# Side-chain recognition between a minibinder and an SRPBCC family protein

The target is an SRPBCC family protein from Micrococcales, or possibly one domain of it: MKIRNTHRRHLAATTGEVDTLLDGLGSNTDALWPRHLWFPMRLDRQVAAGAKGGHGPVRYRCTARARGCVVFEFDTILGSPHWHGEHRFVVHPRPIGSVLVHELELEVPLPQYMQWIFLVGPLHDAVLEDLLDRADGVAAARWSLWVRLLRRALPAVRARRPINS

The starting design is a helical minibinder of 86 residues: MPPTLKEQLLRALVKLLENRDDFAKVERYAREMARIEDEAYEELGPGRMDRFLRKLERVAEEYMRAKASGDWSRFRAAVAEALEGD

Structure prediction before any mutation:
């Protein structure tokens, strides 16, 4: 079963400014990941090839870091290794500002495809739109009723006090 | 009289909860909810929609509590409150 998912936003920020935001992913100074609303993204080192981590039950490793591009390969989701694929951030220049794109491509068996449809996908979409809102400097999550119900049923997906080191 | 968007969304939610163990029906009602939500946002605007969705969260909570307890009185009150005018 193939999954393709894309989120994009036109930003006033330049490609260089967005690239600086990408450098902070998974750190204590992360200004891109919407940790005020969602479980934090953590990496074991500054984002570069070989950095490992994830957010909550989603684990991945960075396989490439280049100017305006970060690629992660999935390790496990919900403890299952059957989520084969990657997600990436890519920033494209525009005459004014930039476009930040997040792309996800997965190949999964039927059980994981069902988890995507009802659980993983809806939460992913909400997280990415909140991420793009934060990058865009706009206010307020606009979550579907289904996402609101999932957040209530699964309090672990919500923001909490950072577990720092 | 045709149901309001609020009534349609509430009904879709209750159908989803009643059928929460049936994959095909949960998928059907979840898609119906998403469609109705898009229309309701346009009609109500963000503020009224947020308040309405909070009432629907309570309806879902009271459904699950009532299903476990067998006492439906709080669920019926939550439904009535969700359908009240702002």
């Amino acid at each position: 079963m193939k999954i393709r998912n894309t989120h994009r936003r036109h930003l006033a920020a330049t490609t260089g400014e967005v690239d600086t935001l990408l450098d902070g992913l998974g750190s204590n100074t992360d200004a891109l990941w919407p940790r005020h609303l969602w479980f934090p993204m953590r990496l074991d080192r500054q984002v570069a090839a070989g950095a490992k981590g994830g957010h909550g039950p989603v684990r991945y490793r960075c396989t490439a870091r280049a100017r305006g591009c970060v690629v992660f390969e999935f390790d496990t989701i919900l403890g299952s290794p059957h989520w084969h694929g990657e997600h990436r951030f890519v920033v494209h220049p525009r005459p004014i500002g930039s476009v930040l794109v997040h792309e996800l491509e997965l190949e999964v068996p039927l059980p994981q495809y069902m988890q995507w449809i009802f659980l993983v996908g809806p939460l992913h979409d909400a997280v990415l739109e909140d991420l793009l809102d934060r990058a865009d400097g706009v206010a307020a999550a606009r979550w579907s009723l289904w996402v609101r119900l999932l957040r209530r049923a699964l309090p672990a997906v919500r923001a909490r006090r950072p577990i720092n080191s | 009289m045709p149901p309001t968007l609020k009534e349609q969304l509430l009904r879709a939610l209750v159908k989803l909860l009643e059928n929460r163990d049936d994959f095909a029906k949960v998928e059907r009602y979840a898609r119906e909810m998403a469609r109705i939500e898009d229309e309701a946002y346009e009609e109500l605007g963000p503020g009224r929609m947020d308040r309405f969705l909070r009432k629907l969260e309570r309806v879902a909570e009271e459904y699950m509590r009532a299903k476990a307890s067998g006492d439906w009185s709080r669920f019926r009150a939550a439904v009535a409150e969700a359908l009240e005018g702002d």

The site on the target is largely helical. M114, I117, F118, L145, W146 and L149 supply hydrophobic surface, R148 and R152 supply positive charge, and a loop from R142 to S144 leads into the helix at L145. All target residues discussed here are numbered above 100, and lower numbers belong to the binder.

Each round mutates the running best, initially the starting design. All structures and binding outcomes are computed rather than measured.

## Round 1: E27Y+E37P

In binder helix 2, E27 lies against target F118, while E37 touches S144 and L145 and forms a hydrogen bond to the L145 backbone. The predicted outcome of E27Y+E37P for target engagement is a loss. The variant has no reliable modelled pose. Proline cannot reproduce the hydrogen bond and probably distorts the helix, although the tyrosine may also contribute.

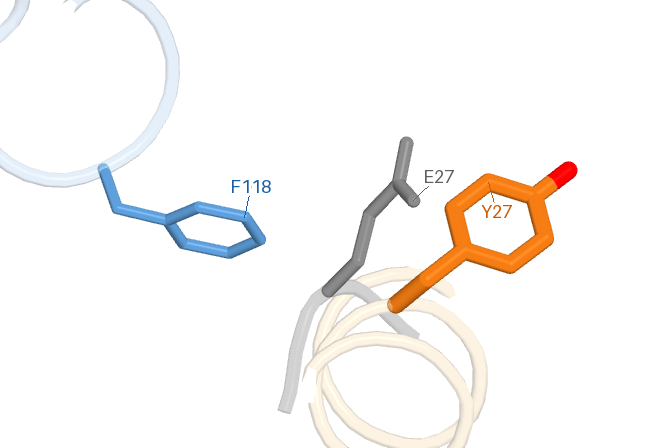
E27Y overlaid on the earlier pose near target F118, with the old side chain gray, the new one orange and target residues blue. Only one of the repeated predictions is pictured each time, with dashes for its possible hydrogen bonds; the description keeps to bonds found in a majority of the models.

## Round 2: V26E+L53V

Binder V26, in helix 2, contacts F118, and L53, in helix 3, rests against L145 and R148. Introducing V26E+L53V is expected to lower binding. No dependable complex emerges. A carboxylate is costly to bury beside an aromatic ring, and valine has less reach than leucine, so either mutation could be responsible.

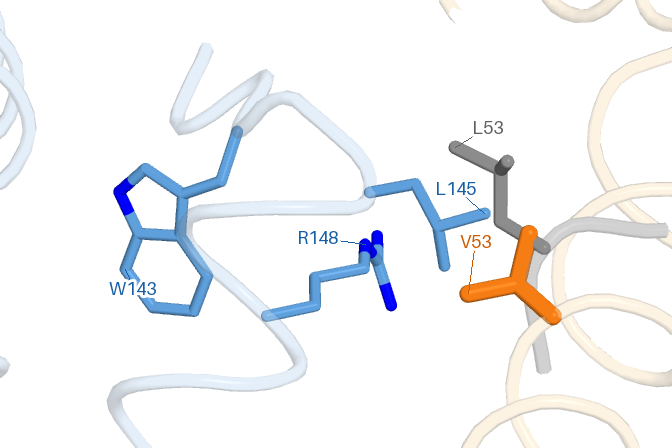
L53V with target W143, L145 and R148.

## Round 3: E37Q

E37Q replaces the carboxylate that bonds to the target's L145 backbone with an amide of similar size. Set against the running best, the variant is inferior in predicted binding. Its placement is uncertain. Backbone NH groups at the start of a helix make good partners for a negative charge, which suggests why a neutral substitute falls short.

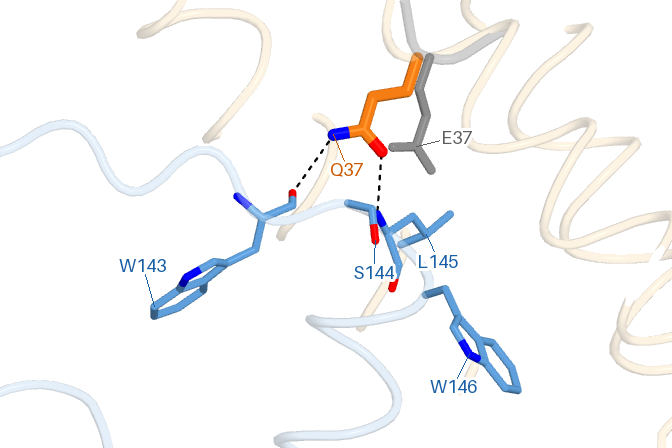
E37Q with target W143, S144, L145 and W146.

## Round 4: E57F

Binder E57, in helix 3, lies against R148 and R152 and forms salt bridges with them. For modelled engagement of the target, E57F brings a loss. The new contacts cannot be assigned. Aromatic rings can stack on arginine, but that possibility apparently does not make up for the missing charge pairing.

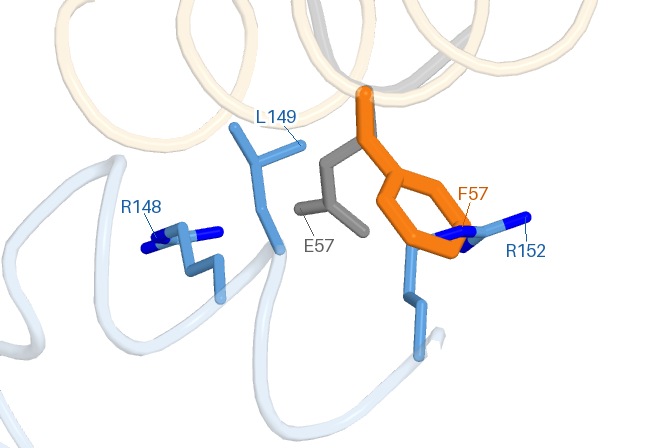
E57F overlaid on the earlier pose, with target R148, L149 and R152.

## Round 5: M33Y+Y41N

Along binder helix 2, M33 touches L145 and Y41 leans on R142 in the target loop. M33Y+Y41N is predicted to weaken binding, so the starting design remains the running best. The model offers no trustworthy arrangement. Tyrosine may fit less easily than flexible methionine, or asparagine may be too small to cover R142.

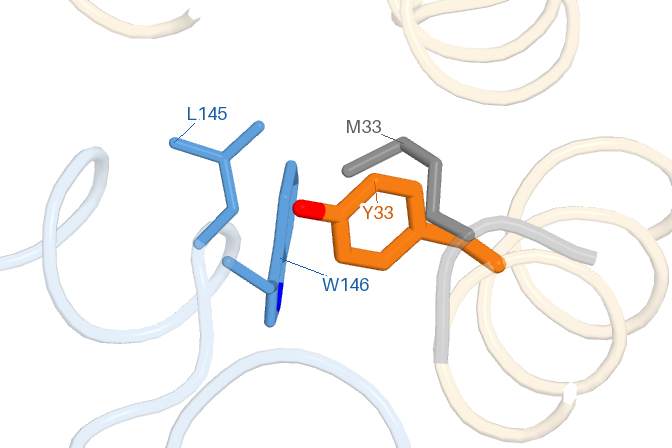
M33Y with target L145 and W146.

## Round 6: E27L+R54T

Binder E27 holds a charged side chain against F118, and R54, in helix 3, sits near the like charge of target R148. Compared with the running best, E27L+R54T is far superior in predicted binding, and both mutations are carried forward.

L27 now contacts I117, and T54 forms a hydrogen bond with R148. Leucine plausibly suits the hydrophobic surface better than glutamate, while threonine appears to exchange a repulsion for a favorable polar contact. Because the mutations arrive together, neither can be credited alone.

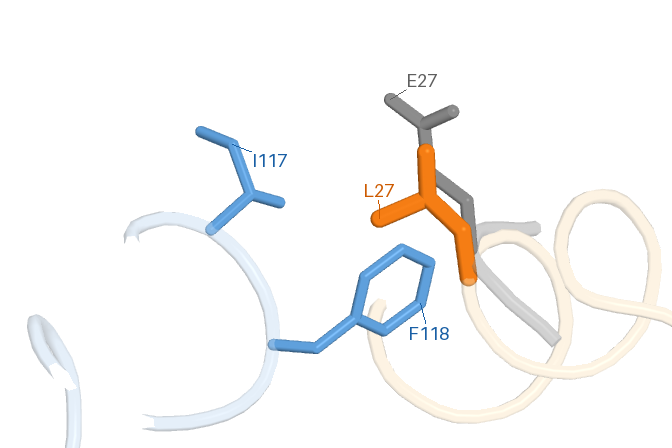
E27L with target I117 and F118.

## Round 7: L16F+E37K

L16, in binder helix 1, meets W146, while E37 bonds to the L145 backbone. The computed outcome of L16F+E37K is a large loss of engagement. No clear binding mode remains. Lysine cannot accept the hydrogen bond and brings positive charge toward an arginine-rich site, which is a likely cause. The effect of the larger ring at position 16 cannot be separated from it.

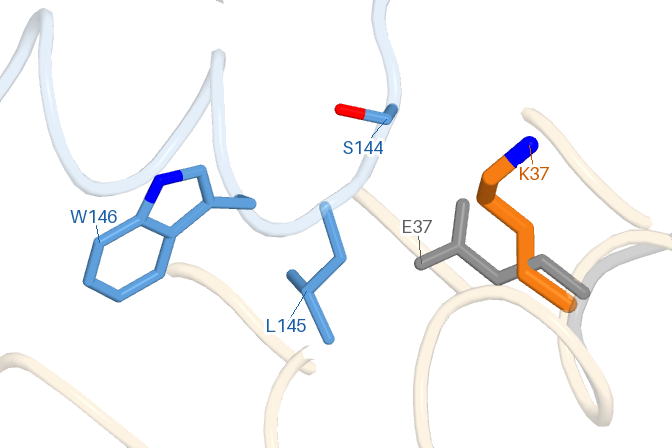
E37K overlaid on the earlier pose, with target S144, L145 and W146.

## Round 8: E37A

E37A trims the binder side chain that reaches S144 and L145 to a methyl group. Introducing it is expected to lower binding sharply. The variant cannot be placed with confidence. Alanine favors helices and is unlikely to clash, so the loss probably reflects the missing glutamate contacts themselves.

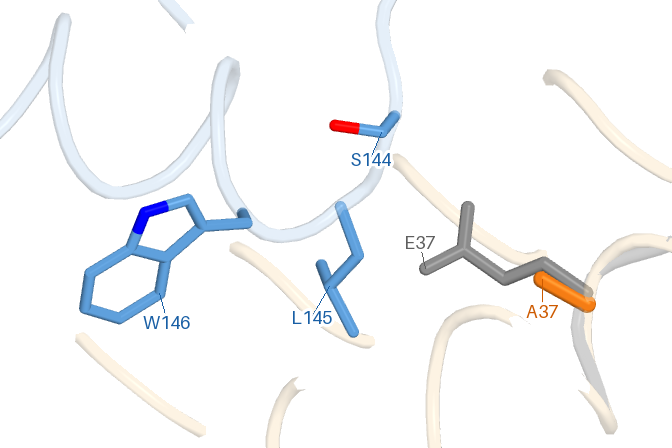
E37A overlaid on the earlier pose, with target S144, L145 and W146.

## Round 9: E37M+E57W

Binder E37 engages the target backbone at L145, and E57 pairs with R148 and R152. Against the running best, E37M+E57W is far inferior in modelled binding. Its interface is unresolved. Hydrophobic bulk seems a poor substitute for these carboxylates, in keeping with the single mutations at each position.

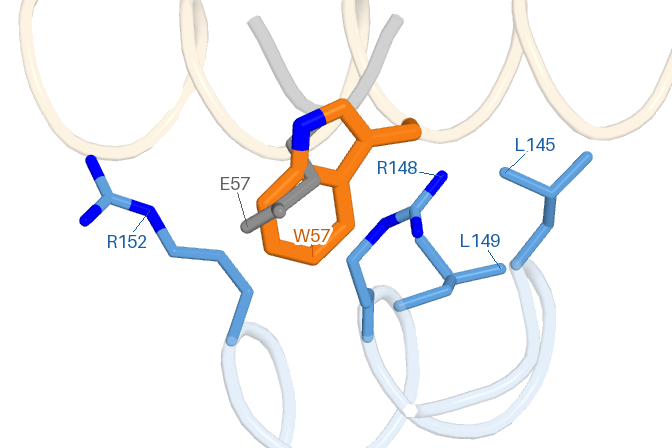
E57W with target L145, R148, L149 and R152.

## Round 10: E37V+Y41R

One turn apart on binder helix 2, E37 contacts S144 and L145, and Y41 contacts R142. The predicted result of E37V+Y41R is a steep drop in engagement. There is no reliable structure to inspect. Valine cannot supply the side-chain hydrogen bond, and an arginine at position 41 may add repulsion from R142.

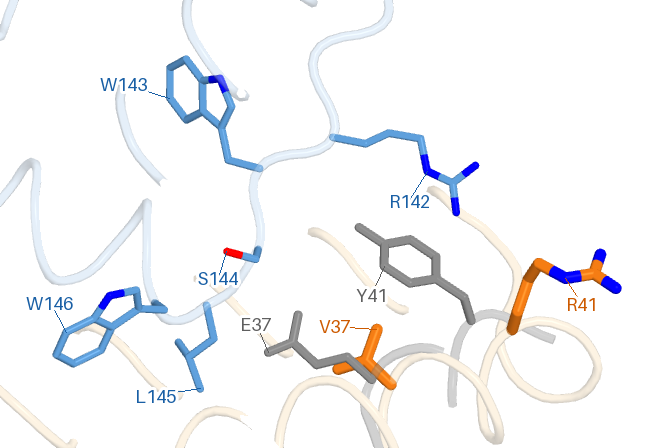
E37V+Y41R overlaid on the earlier pose, with target R142, W143, S144, L145 and W146.

## Round 11: L56F

L56, in binder helix 3, is among the nonpolar residues surrounding target L145. Introducing L56F is predicted to reduce binding. F56 still touches L145, so the contacts alone do not explain the result. The larger, flat ring may simply fit this space less well than leucine.

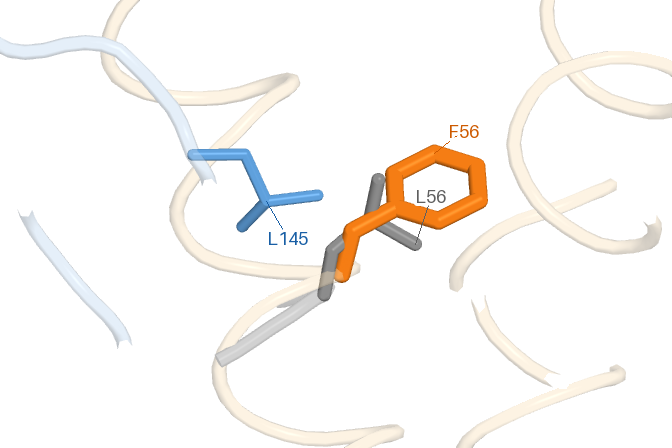
L56F with target L145.

## Round 12: L27E+E57R

Binder L27 rests on I117, and E57 makes salt bridges to R148 and R152. Beside the running best, L27E+E57R shows much poorer computed binding. Its position on the target is undetermined. The pair returns a charge to the hydrophobic surface and points an arginine at other arginines, and both changes are plausibly unfavorable.

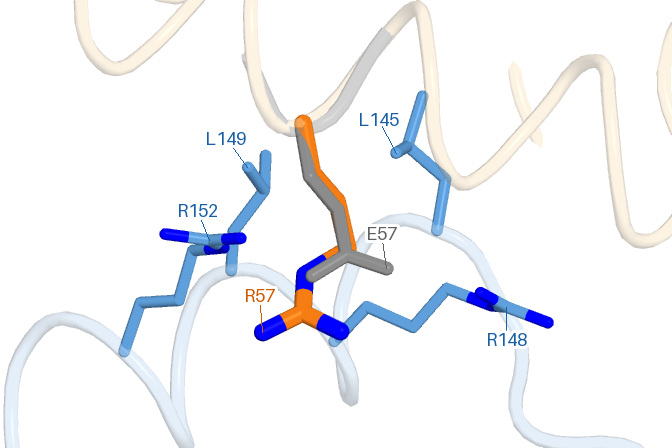
E57R overlaid on the earlier pose, with target L145, R148, L149 and R152.

## Round 13: L27E+E37K

These mutations replace the binder leucine on I117 and the glutamate bonded to the L145 backbone. The outcome for predicted engagement is a large loss. No convincing pose is found. Since removing E37 is already very costly in round 8, this result says little about the separate cost of L27E.

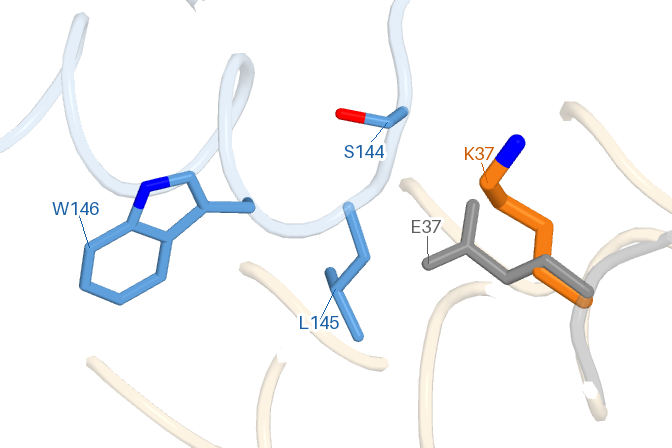
E37K overlaid on the earlier pose, with target S144, L145 and W146.

## Round 14: A30M

A30, in binder helix 2, makes no consistent contact with the target. Introducing A30M is expected to raise binding, and the mutation joins the running best. M30 reaches F118 and W146. Its long, flexible, nonpolar side chain probably fills space that alanine leaves open beside these aromatic rings, extending the hydrophobic interface.

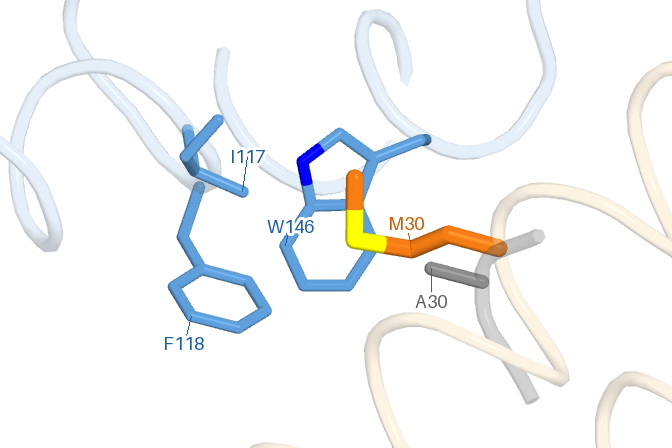
A30M with target I117, F118 and W146.

## Round 15: L13P+E61K

L13, in binder helix 1, contacts L145, and E61, in helix 3, forms a salt bridge with R152. Set against the running best, L13P+E61K is far inferior in predicted binding. The modelled complex is too uncertain to interpret. Proline may disrupt helix 1 and lysine may repel R152, but their shares of the loss are unknown.

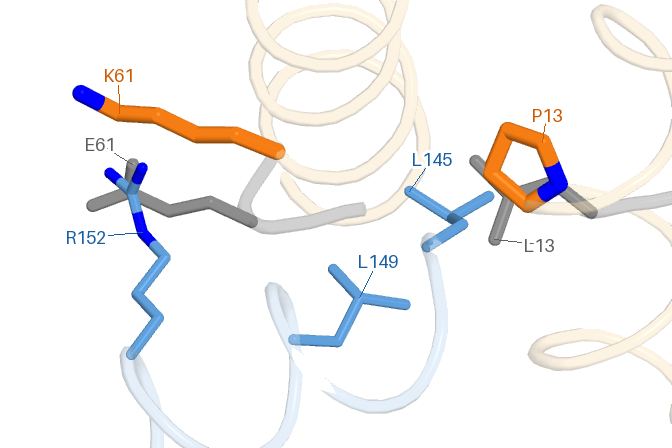
L13P+E61K with target L145, L149 and R152.

## The final design

The best design overall carries E27L+A30M+R54T: MPPTLKEQLLRALVKLLENRDDFAKVLRYMREMARIEDEAYEELGPGRMDRFLTKLERVAEEYMRAKASGDWSRFRAAVAEALEGD

Its predicted binding is far better than that of the starting design, and its interface is modelled with confidence. In this complex, binder L27 lies against F118 rather than I117, alongside M30.

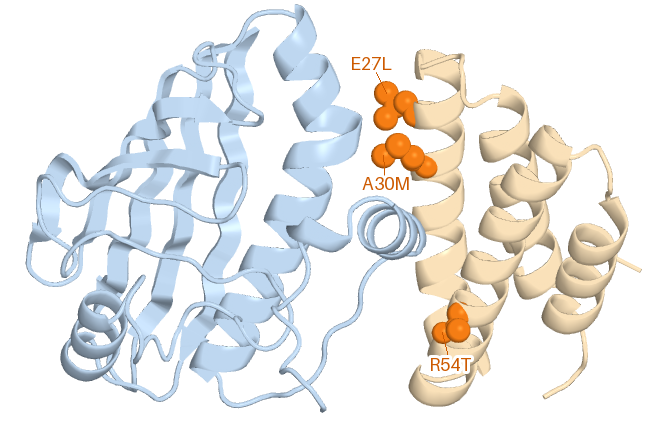
The whole final complex, with the target pale blue, the binder pale orange and the side chains that differ from the start as orange spheres.

## What the target wants from a binder

The predictions favor nonpolar cover for the target's hydrophobic residues. Binder L9, L13, M33, L53 and L56 surround L145, and L16 meets W146. F23, V26 and L27 cover F118, with F23 also touching M114, while methionine at position 30 spans F118 and W146. Most of these roles rest on modelled contacts or paired mutations, with only positions 30 and 56 tested alone.

Among polar residues, the predictions favor glutamate at binder position 37 to bond with the L145 backbone, and at position 57 to pair with R148 and R152. D50 and E61 add salt bridges to these arginines, and neutral T54 offers R148 a hydrogen bond.

The changes to avoid, on this computed evidence, are replacing E37 or E57 and enlarging L56 to phenylalanine. The paired mutations also argue, less directly, against proline in the contacting helices, charge against I117 and F118, and positive side chains facing the target's arginines.